Substitutions in a nanobody against a Cro/CI family transcriptional regulator

The target is a Cro/CI family transcriptional regulator from Gammaproteobacteria, or possibly one domain of it. The site is largely helical, with adjoining loops, and mixes small and hydrophobic residues with charged ones.

Target sequence: MSPIEVAVKAVGSQAALARELGVSAPFVSQMVSGVKNVPPGLCRAIEALTGGEVTAEQLRPDVFERVATESAA

Starting nanobody (VHH): QVQLVESGGGLVQAGGSLRLSCAASGSTSGLRIMGWYRQAPGKQRDFLAVILDDGRTKYADSVKGRFTISRDNAKNTAYLQMNSLKVEDTAVYYCAAFIRGGGLLTYWGQGTQVTVSS

This is the structural model for those sequences.
Amino acid sequence: MSPIEVAVKAVGSQAALARELGVSAPFVSQMVSGVKNVPPGLCRAIEALTGGEVTAEQLRPDVFERVATESAA
Amino acid sequence: QVQLVESGGGLVQAGGSLRLSCAASGSTSGLRIMGWYRQAPGKQRDFLAVILDDGRTKYADSVKGRFTISRDNAKNTAYLQMNSLKVEDTAVYYCAAFIRGGGLLTYWGQGTQVTVSS
């Protein structure tokens, strides 16, 4: 499953995710189908809505920096 | 334009509790999503908790049962009650918000330091 599909499942449905984000259901459908990328400005909101199950780094790896999980060790 | 100001950080002993506040000011109509992240030096900014304007909440697995988010919509303020604090909870804590009509950006506060001593 793509990260956006995981986010839809975690929230419950495409309609639920659209309501939570304050965007249209067609916009969510386009992100799920791959017609549109996830906008960088939504990635943290989606991350929050999934309880961190999906991260901004997974949704848009081209935008968000990747950091090793144990960088301080 | 929205400004987020965190407060309530400080030094606390392990096992202790601390309550953070995040006051939103400015153009706050449409303030749907408020949440908390934290960032320790050299690490990613980690999601902790979110609360929606209708009161629904979600938590990262790492803090479930220890942290509680709430909000007072009349004051445009979110709260994070942190219990059973551990040394690894030491970080800068950031309030985050998504505002309807504010574009495709997450708004961030300046952060408040929380230090948990053993």
């Amino acid at each position: 499953m793509s990260p956006i599909e995981v986010a839809v499942k975690a929230v419950g449905s495409q309609a639920a995710l659209a309501r939570e984000l304050g965007v249209s259901a067609p916009f969510v459908s386009q992100m799920v189908s791959g017609v549109k990328n996830v906008p960088p400005g939504l990635c943290r909101a989606i991350e929050a809505l999934t309880g961190g199950e999906v991260t901004a780094e997974q949704l848009r790896p081209d935008v968000f920096e990747r950091v090793a999980t144990e960088s301080a060790a | 334009q929205v400004q987020l100001v965190e407060s309530g950080g400080g030094l606390v002993q392990a096992g202790g509790s601390l309550r953070l506040s995040c006051a939103a000011s400015g153009s706050t109509s449409g303030l749907r999503i408020m949440g908390w992240y934290r960032q320790a030096p050299g690490k990613q900014r980690d999601f902790l908790a979110v609360i929606l304007d209708d009161g629904r909440t979600k938590y990262a697995d790492s803090v479930k049962g220890r942290f509680t988010i709430s909000r007072d919509n009349a004051k445009n303020t979110a709260y994070l009650q942190m219990n059973s604090l551990k040394v690894e909870d030491t970080a800068v804590y950031y309030c985050a918000a998504f505002i309807r009509g504010g574009g495709l950006l997450t708004y961030w506060g300046q952060g408040t330091q929380v230090t948990v001593s053993s």

Residues are numbered sequentially along each chain, not by an antibody scheme. All structures and outcomes here come from computation, and none has been measured.

1. Tyrosine in place of the binder's Leu104, in CDR3, leaves predicted binding about the same. The leucine rests against target Leu42. The larger ring also reaches Val23, Pro39 and Gly41, and its backbone hydrogen-bonds to that of Gly41. Elsewhere, binder Thr106 gains a hydrogen bond to Gly41, while binder Gln44 leaves target Val67. The wider contact brings no net gain, so leucine stays.

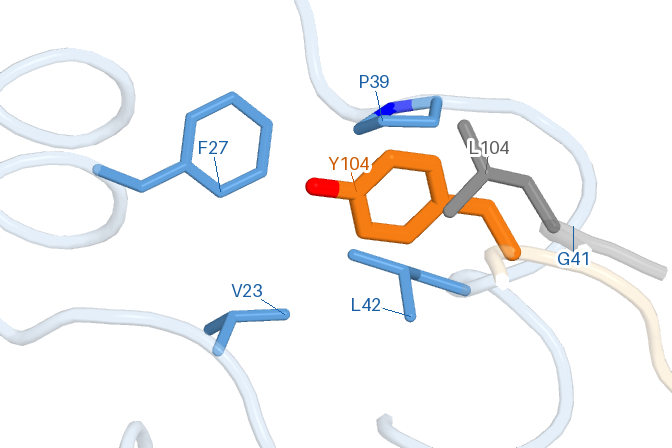
Tyrosine in place of Leu104 near target Val23, Pro39, Gly41 and Leu42, with the old side chain gray, the new one orange and the target blue. Throughout, dashed lines are the polar contacts of just the one model drawn; the description keeps to bonds found in a majority of the models.

2. With leucine in place of Val50, in CDR2, computed binding drops sharply. Valine sits against target Ala48, whereas the variant cannot be placed reliably on the target. The fit over this small alanine probably leaves no room for a longer side chain.

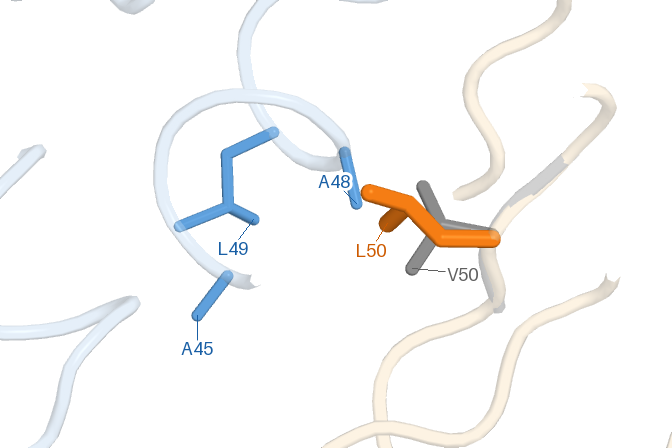
Leucine in place of Val50, overlaid on the earlier pose, with target Ala45, Ala48 and Leu49.

3. Asparagine in place of Lys58, in CDR2, is expected to hurt badly. The lysine lies along target Leu49 and Gly51, and without it no dependable binding arrangement emerges. Asparagine may be too short to cover this helix end, and it lacks the positive charge.

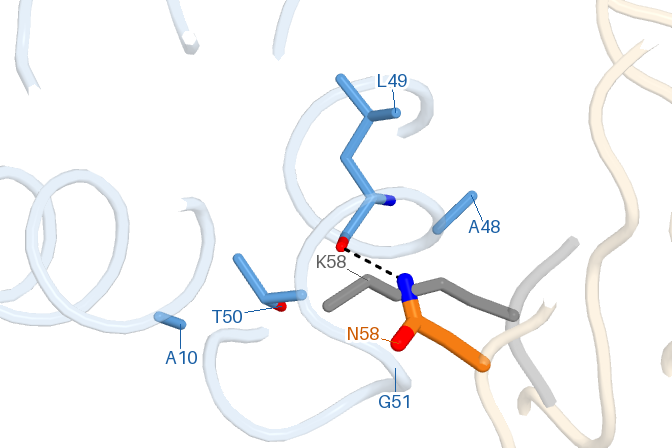
Asparagine in place of Lys58, with target Ala48, Leu49, Thr50 and Gly51.

4. Glycine in place of Phe98, in CDR3, comes out far behind in the prediction. The ring has no consistent target contact at this stage, yet the variant's position on the target becomes uncertain. Direct contacts do not explain this, though the ring may support the shape of CDR3.

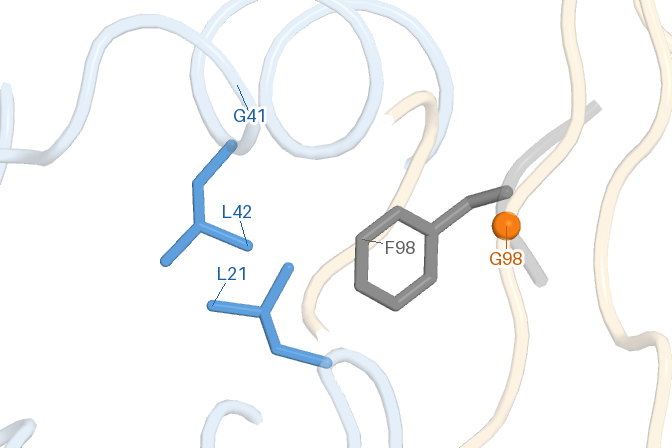
Glycine in place of Phe98, with target Leu21, Gly41 and Leu42.

5. Histidine in place of Tyr59, in CDR2, makes little difference to computed binding. Either residue only grazes target Gly51, which suggests a position at the margin of the interface. Tyrosine is retained.

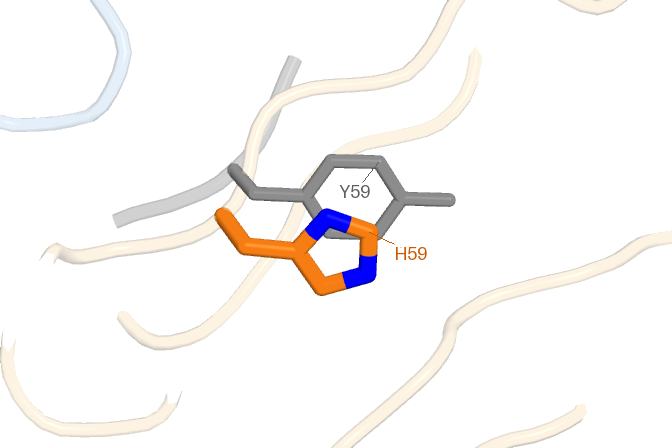
Histidine in place of Tyr59, with no target residue near enough to draw.

6. Glutamine in place of Leu52, in CDR2, is predicted to weaken binding. Leucine makes light contact with target Leu49, and glutamine brushes both Leu49 and Glu20 without forming a hydrogen bond. Binder Leu104 gains contact with target Ala45, while binder Gln44 loses Val67. A polar amide may be a poorer neighbor for the hydrophobic Leu49.

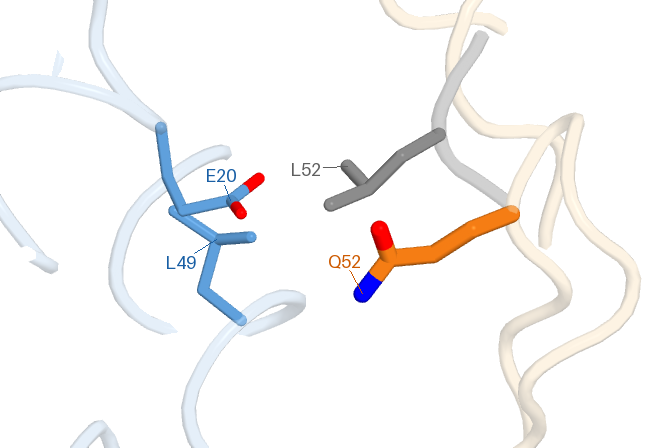
Glutamine in place of Leu52, with target Glu20 and Leu49.

7. Isoleucine in place of Leu105, in CDR3, is expected to give a stronger binder. The leucine skims target Gly41, and the isoleucine has no lasting target contact. Its neighbor Leu104, however, gains a backbone-to-backbone hydrogen bond with target Leu21 and settles against Ala45. The benefit seems indirect, perhaps because branching near the backbone favors a better-fitting loop shape. This becomes the best design so far.

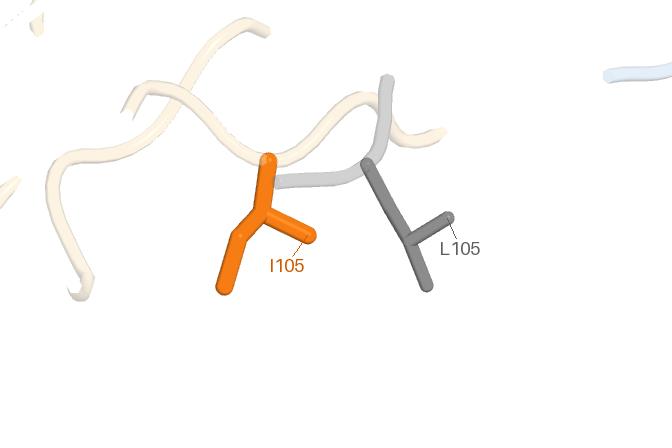
Isoleucine in place of Leu105, with the earlier binder overlaid on the new pose and no target residue near enough to draw.

8. Computed binding goes up with aspartate in place of Arg100, in CDR3. The arginine has no regular partner on the target, and the aspartate only just meets Gly22. Binder Arg32 gains a hydrogen bond to the backbone of target Glu20. Reversing the charge may ease repulsion from binder Arg32 or target Arg19, although no salt bridge to the aspartate appears across the interface. Asp100 is carried forward with Ile105.

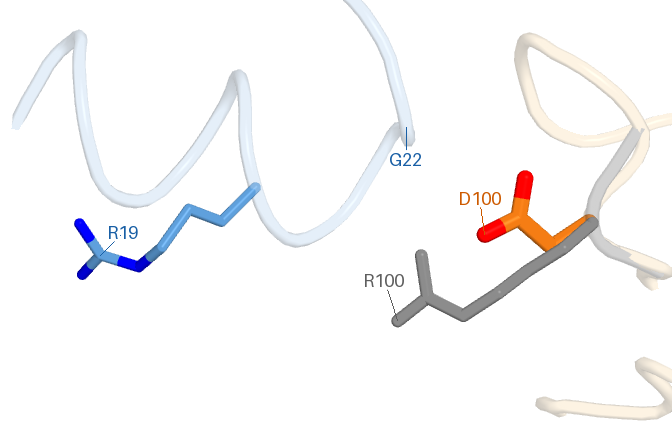
Aspartate in place of Arg100, with target Arg19 and Gly22.

9. Valine in place of Thr28, in CDR1, leaves the prediction essentially unchanged. Neither residue engages the target, so trading a hydroxyl for a methyl group probably matters little here. Threonine stays.

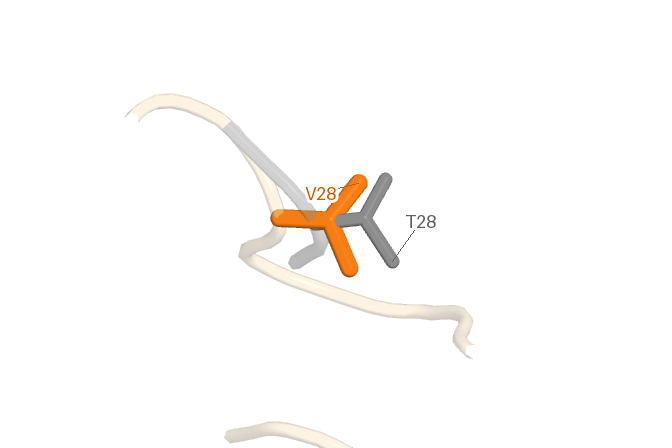
Valine in place of Thr28, with no target residue near enough to draw.

10. Glycine in place of Leu104 is predicted to weaken binding greatly. In the best design so far, this leucine nestles against target Leu21 and Ala45 and shares a backbone hydrogen bond with Leu21. Glycine makes only faint contact with Gly41 and Leu42. Binder Arg32 gains contact with Glu20, but binder Phe98 loses its contact with Ala48, and binder Gly103 its backbone hydrogen bond with Gly22. Since tyrosine was tolerated earlier, a bulky, largely hydrophobic side chain seems to anchor the loop here.

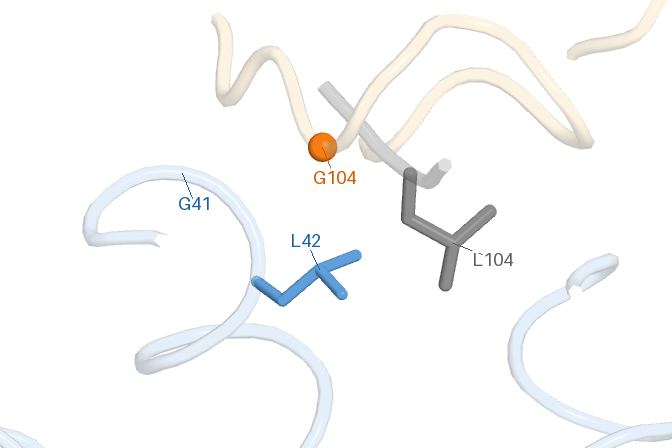
Glycine in place of Leu104, with the earlier binder overlaid on the new pose, beside target Gly41 and Leu42.

11. Leucine in place of Lys58 is expected to make a much weaker binder. The lysine now hydrogen-bonds to the backbone of target Leu49 as well as lying against Leu49 and Gly51, while the variant finds no well-defined placement. With both asparagine and leucine faring poorly, the position probably needs lysine's reach and charged tip, which suit the exposed carbonyls at the end of a helix.

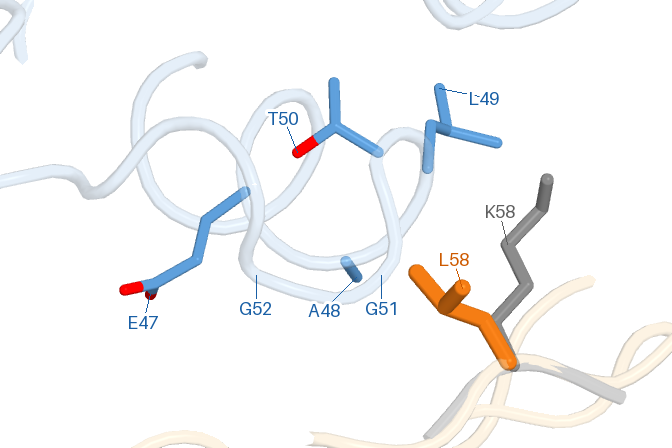
Leucine in place of Lys58, overlaid on the earlier pose, with target residues Glu47 through Gly52.

12. Leucine in place of Ile33, in CDR1, comes out ahead in the prediction. Both isomers press against target Leu49, and binder Arg32 loses its hydrogen bond to the Glu20 backbone. The contacts alone do not account for the gain, but leucine's shape may match Leu49 more closely. Leu33 joins Asp100 and Ile105 in the best design so far.

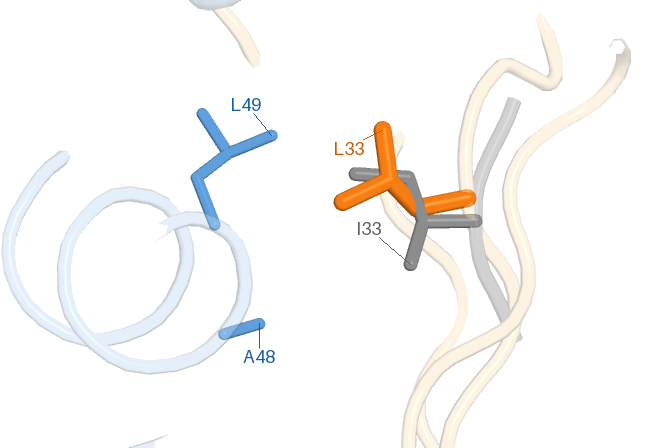
Leucine in place of Ile33, with target Ala48 and Leu49.

13. Lysine in place of Gly103, in CDR3, is expected to hurt severely. The glycine forms a backbone-to-backbone hydrogen bond with target Gly22, and the lysine variant has no trustworthy modelled complex. So close an approach between backbones may leave little space for a side chain.

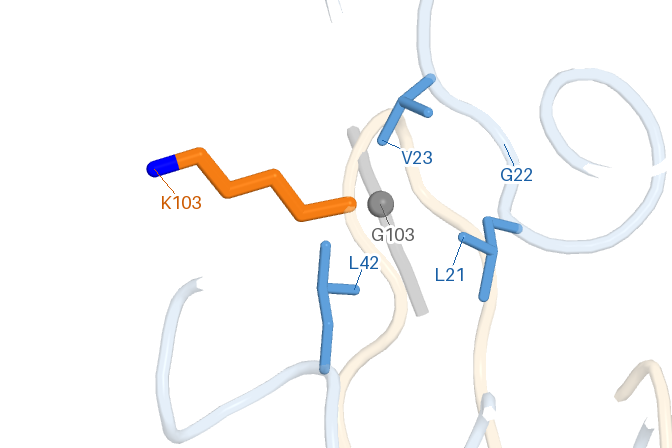
Lysine in place of Gly103, overlaid on the earlier pose, with target Leu21, Gly22, Val23 and Leu42.

14. With phenylalanine in place of Gly103, computed binding goes down. The hydrogen bond to target Gly22 disappears, leaving only glancing contacts with Leu21, Gly22, Val23 and Leu42. The ring may suit these hydrophobic neighbors better than lysine does, but both results suggest that the loop relies on glycine's small size or backbone freedom.

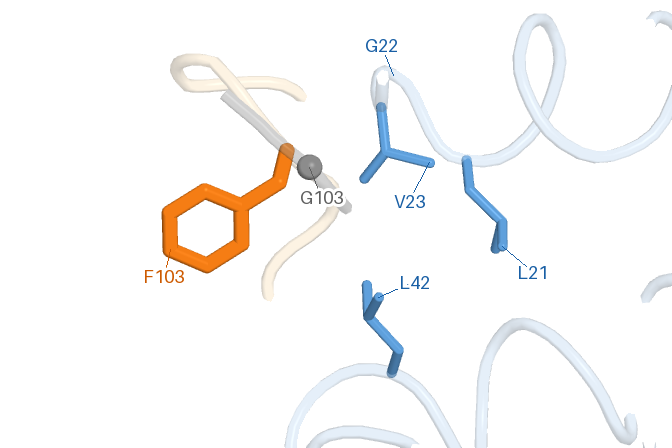
Phenylalanine in place of Gly103, with target Leu21, Gly22, Val23 and Leu42.

15. Alanine in place of Tyr59 is expected neither to help nor to hurt. The slight contact with target Gly51 persists, although binder Arg45 loses a backbone hydrogen bond to target Arg44. As histidine was also neutral, this side chain appears to contribute little. The substitution is not kept.

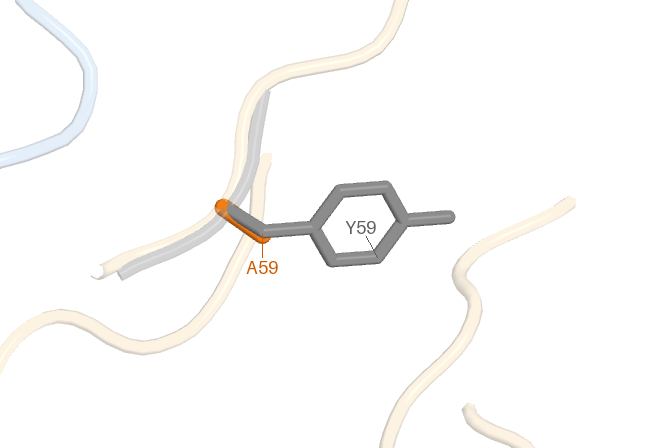
Alanine in place of Tyr59, with no target residue near enough to draw.

16. Glutamate in place of Phe98 falls far behind in the prediction. The ring by now lies across target Arg44, Ala45 and Ala48, and the variant has no reliable docking position. A carboxylate is probably costly to bury against two alanines, even with an arginine nearby. Like glycine, it also removes any support the ring gives to CDR3.

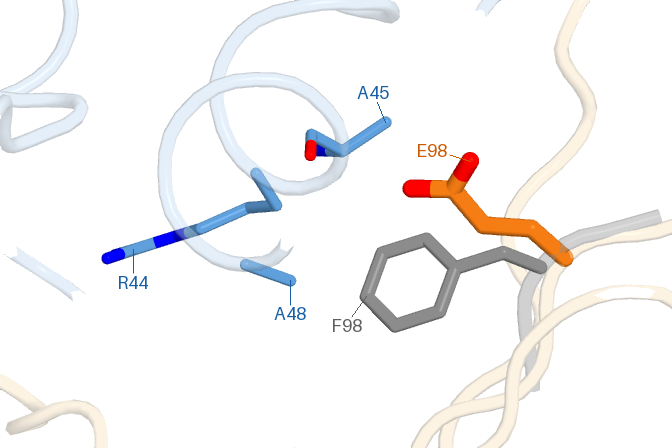
Glutamate in place of Phe98, overlaid on the earlier pose, with target Arg44, Ala45 and Ala48.

The best design overall is variant 12, which carries Leu33, Asp100 and Ile105. It is expected to be a much stronger binder than the starting nanobody, and its interface is predicted with confidence.

Final sequence: QVQLVESGGGLVQAGGSLRLSCAASGSTSGLRLMGWYRQAPGKQRDFLAVILDDGRTKYADSVKGRFTISRDNAKNTAYLQMNSLKVEDTAVYYCAAFIDGGGLITYWGQGTQVTVSS

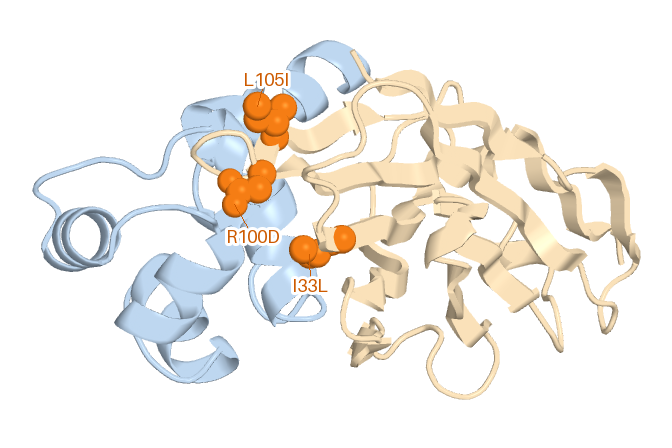
The final complex, with the target pale blue, the binder pale orange and the side chains that differ from the start as orange spheres.

Against this target, the predictions favor close hydrophobic cover of the helix carrying Ala45, Ala48 and Leu49. The binder supplies an aromatic ring at 98, a compact valine at 50, leucine at 33 and a bulky side chain at 104, where leucine also meets target Leu21. Framework residues Tyr37, Phe47 and Trp108, which were not varied, extend this surface over target Arg44, Glu47, Gly51 and Gly52.

Around that core, the predictions favor lysine at 58 to bond with the target's Leu49 backbone, and glycine at 103, which lets CDR3 pair its backbone with target Leu21 and Gly22. Binder Arg32 and Arg56, also unvaried, form modelled salt bridges with target Glu20. Asp100 and Ile105 appear to help indirectly, while positions 28 and 59 tolerate the substitutions tried.

The changes predicted to hurt, and so to avoid, are added bulk at 50 or 103, glycine at 98 or 104, an acid at 98, a polar amide at 52 and a shorter, uncharged side chain at 58.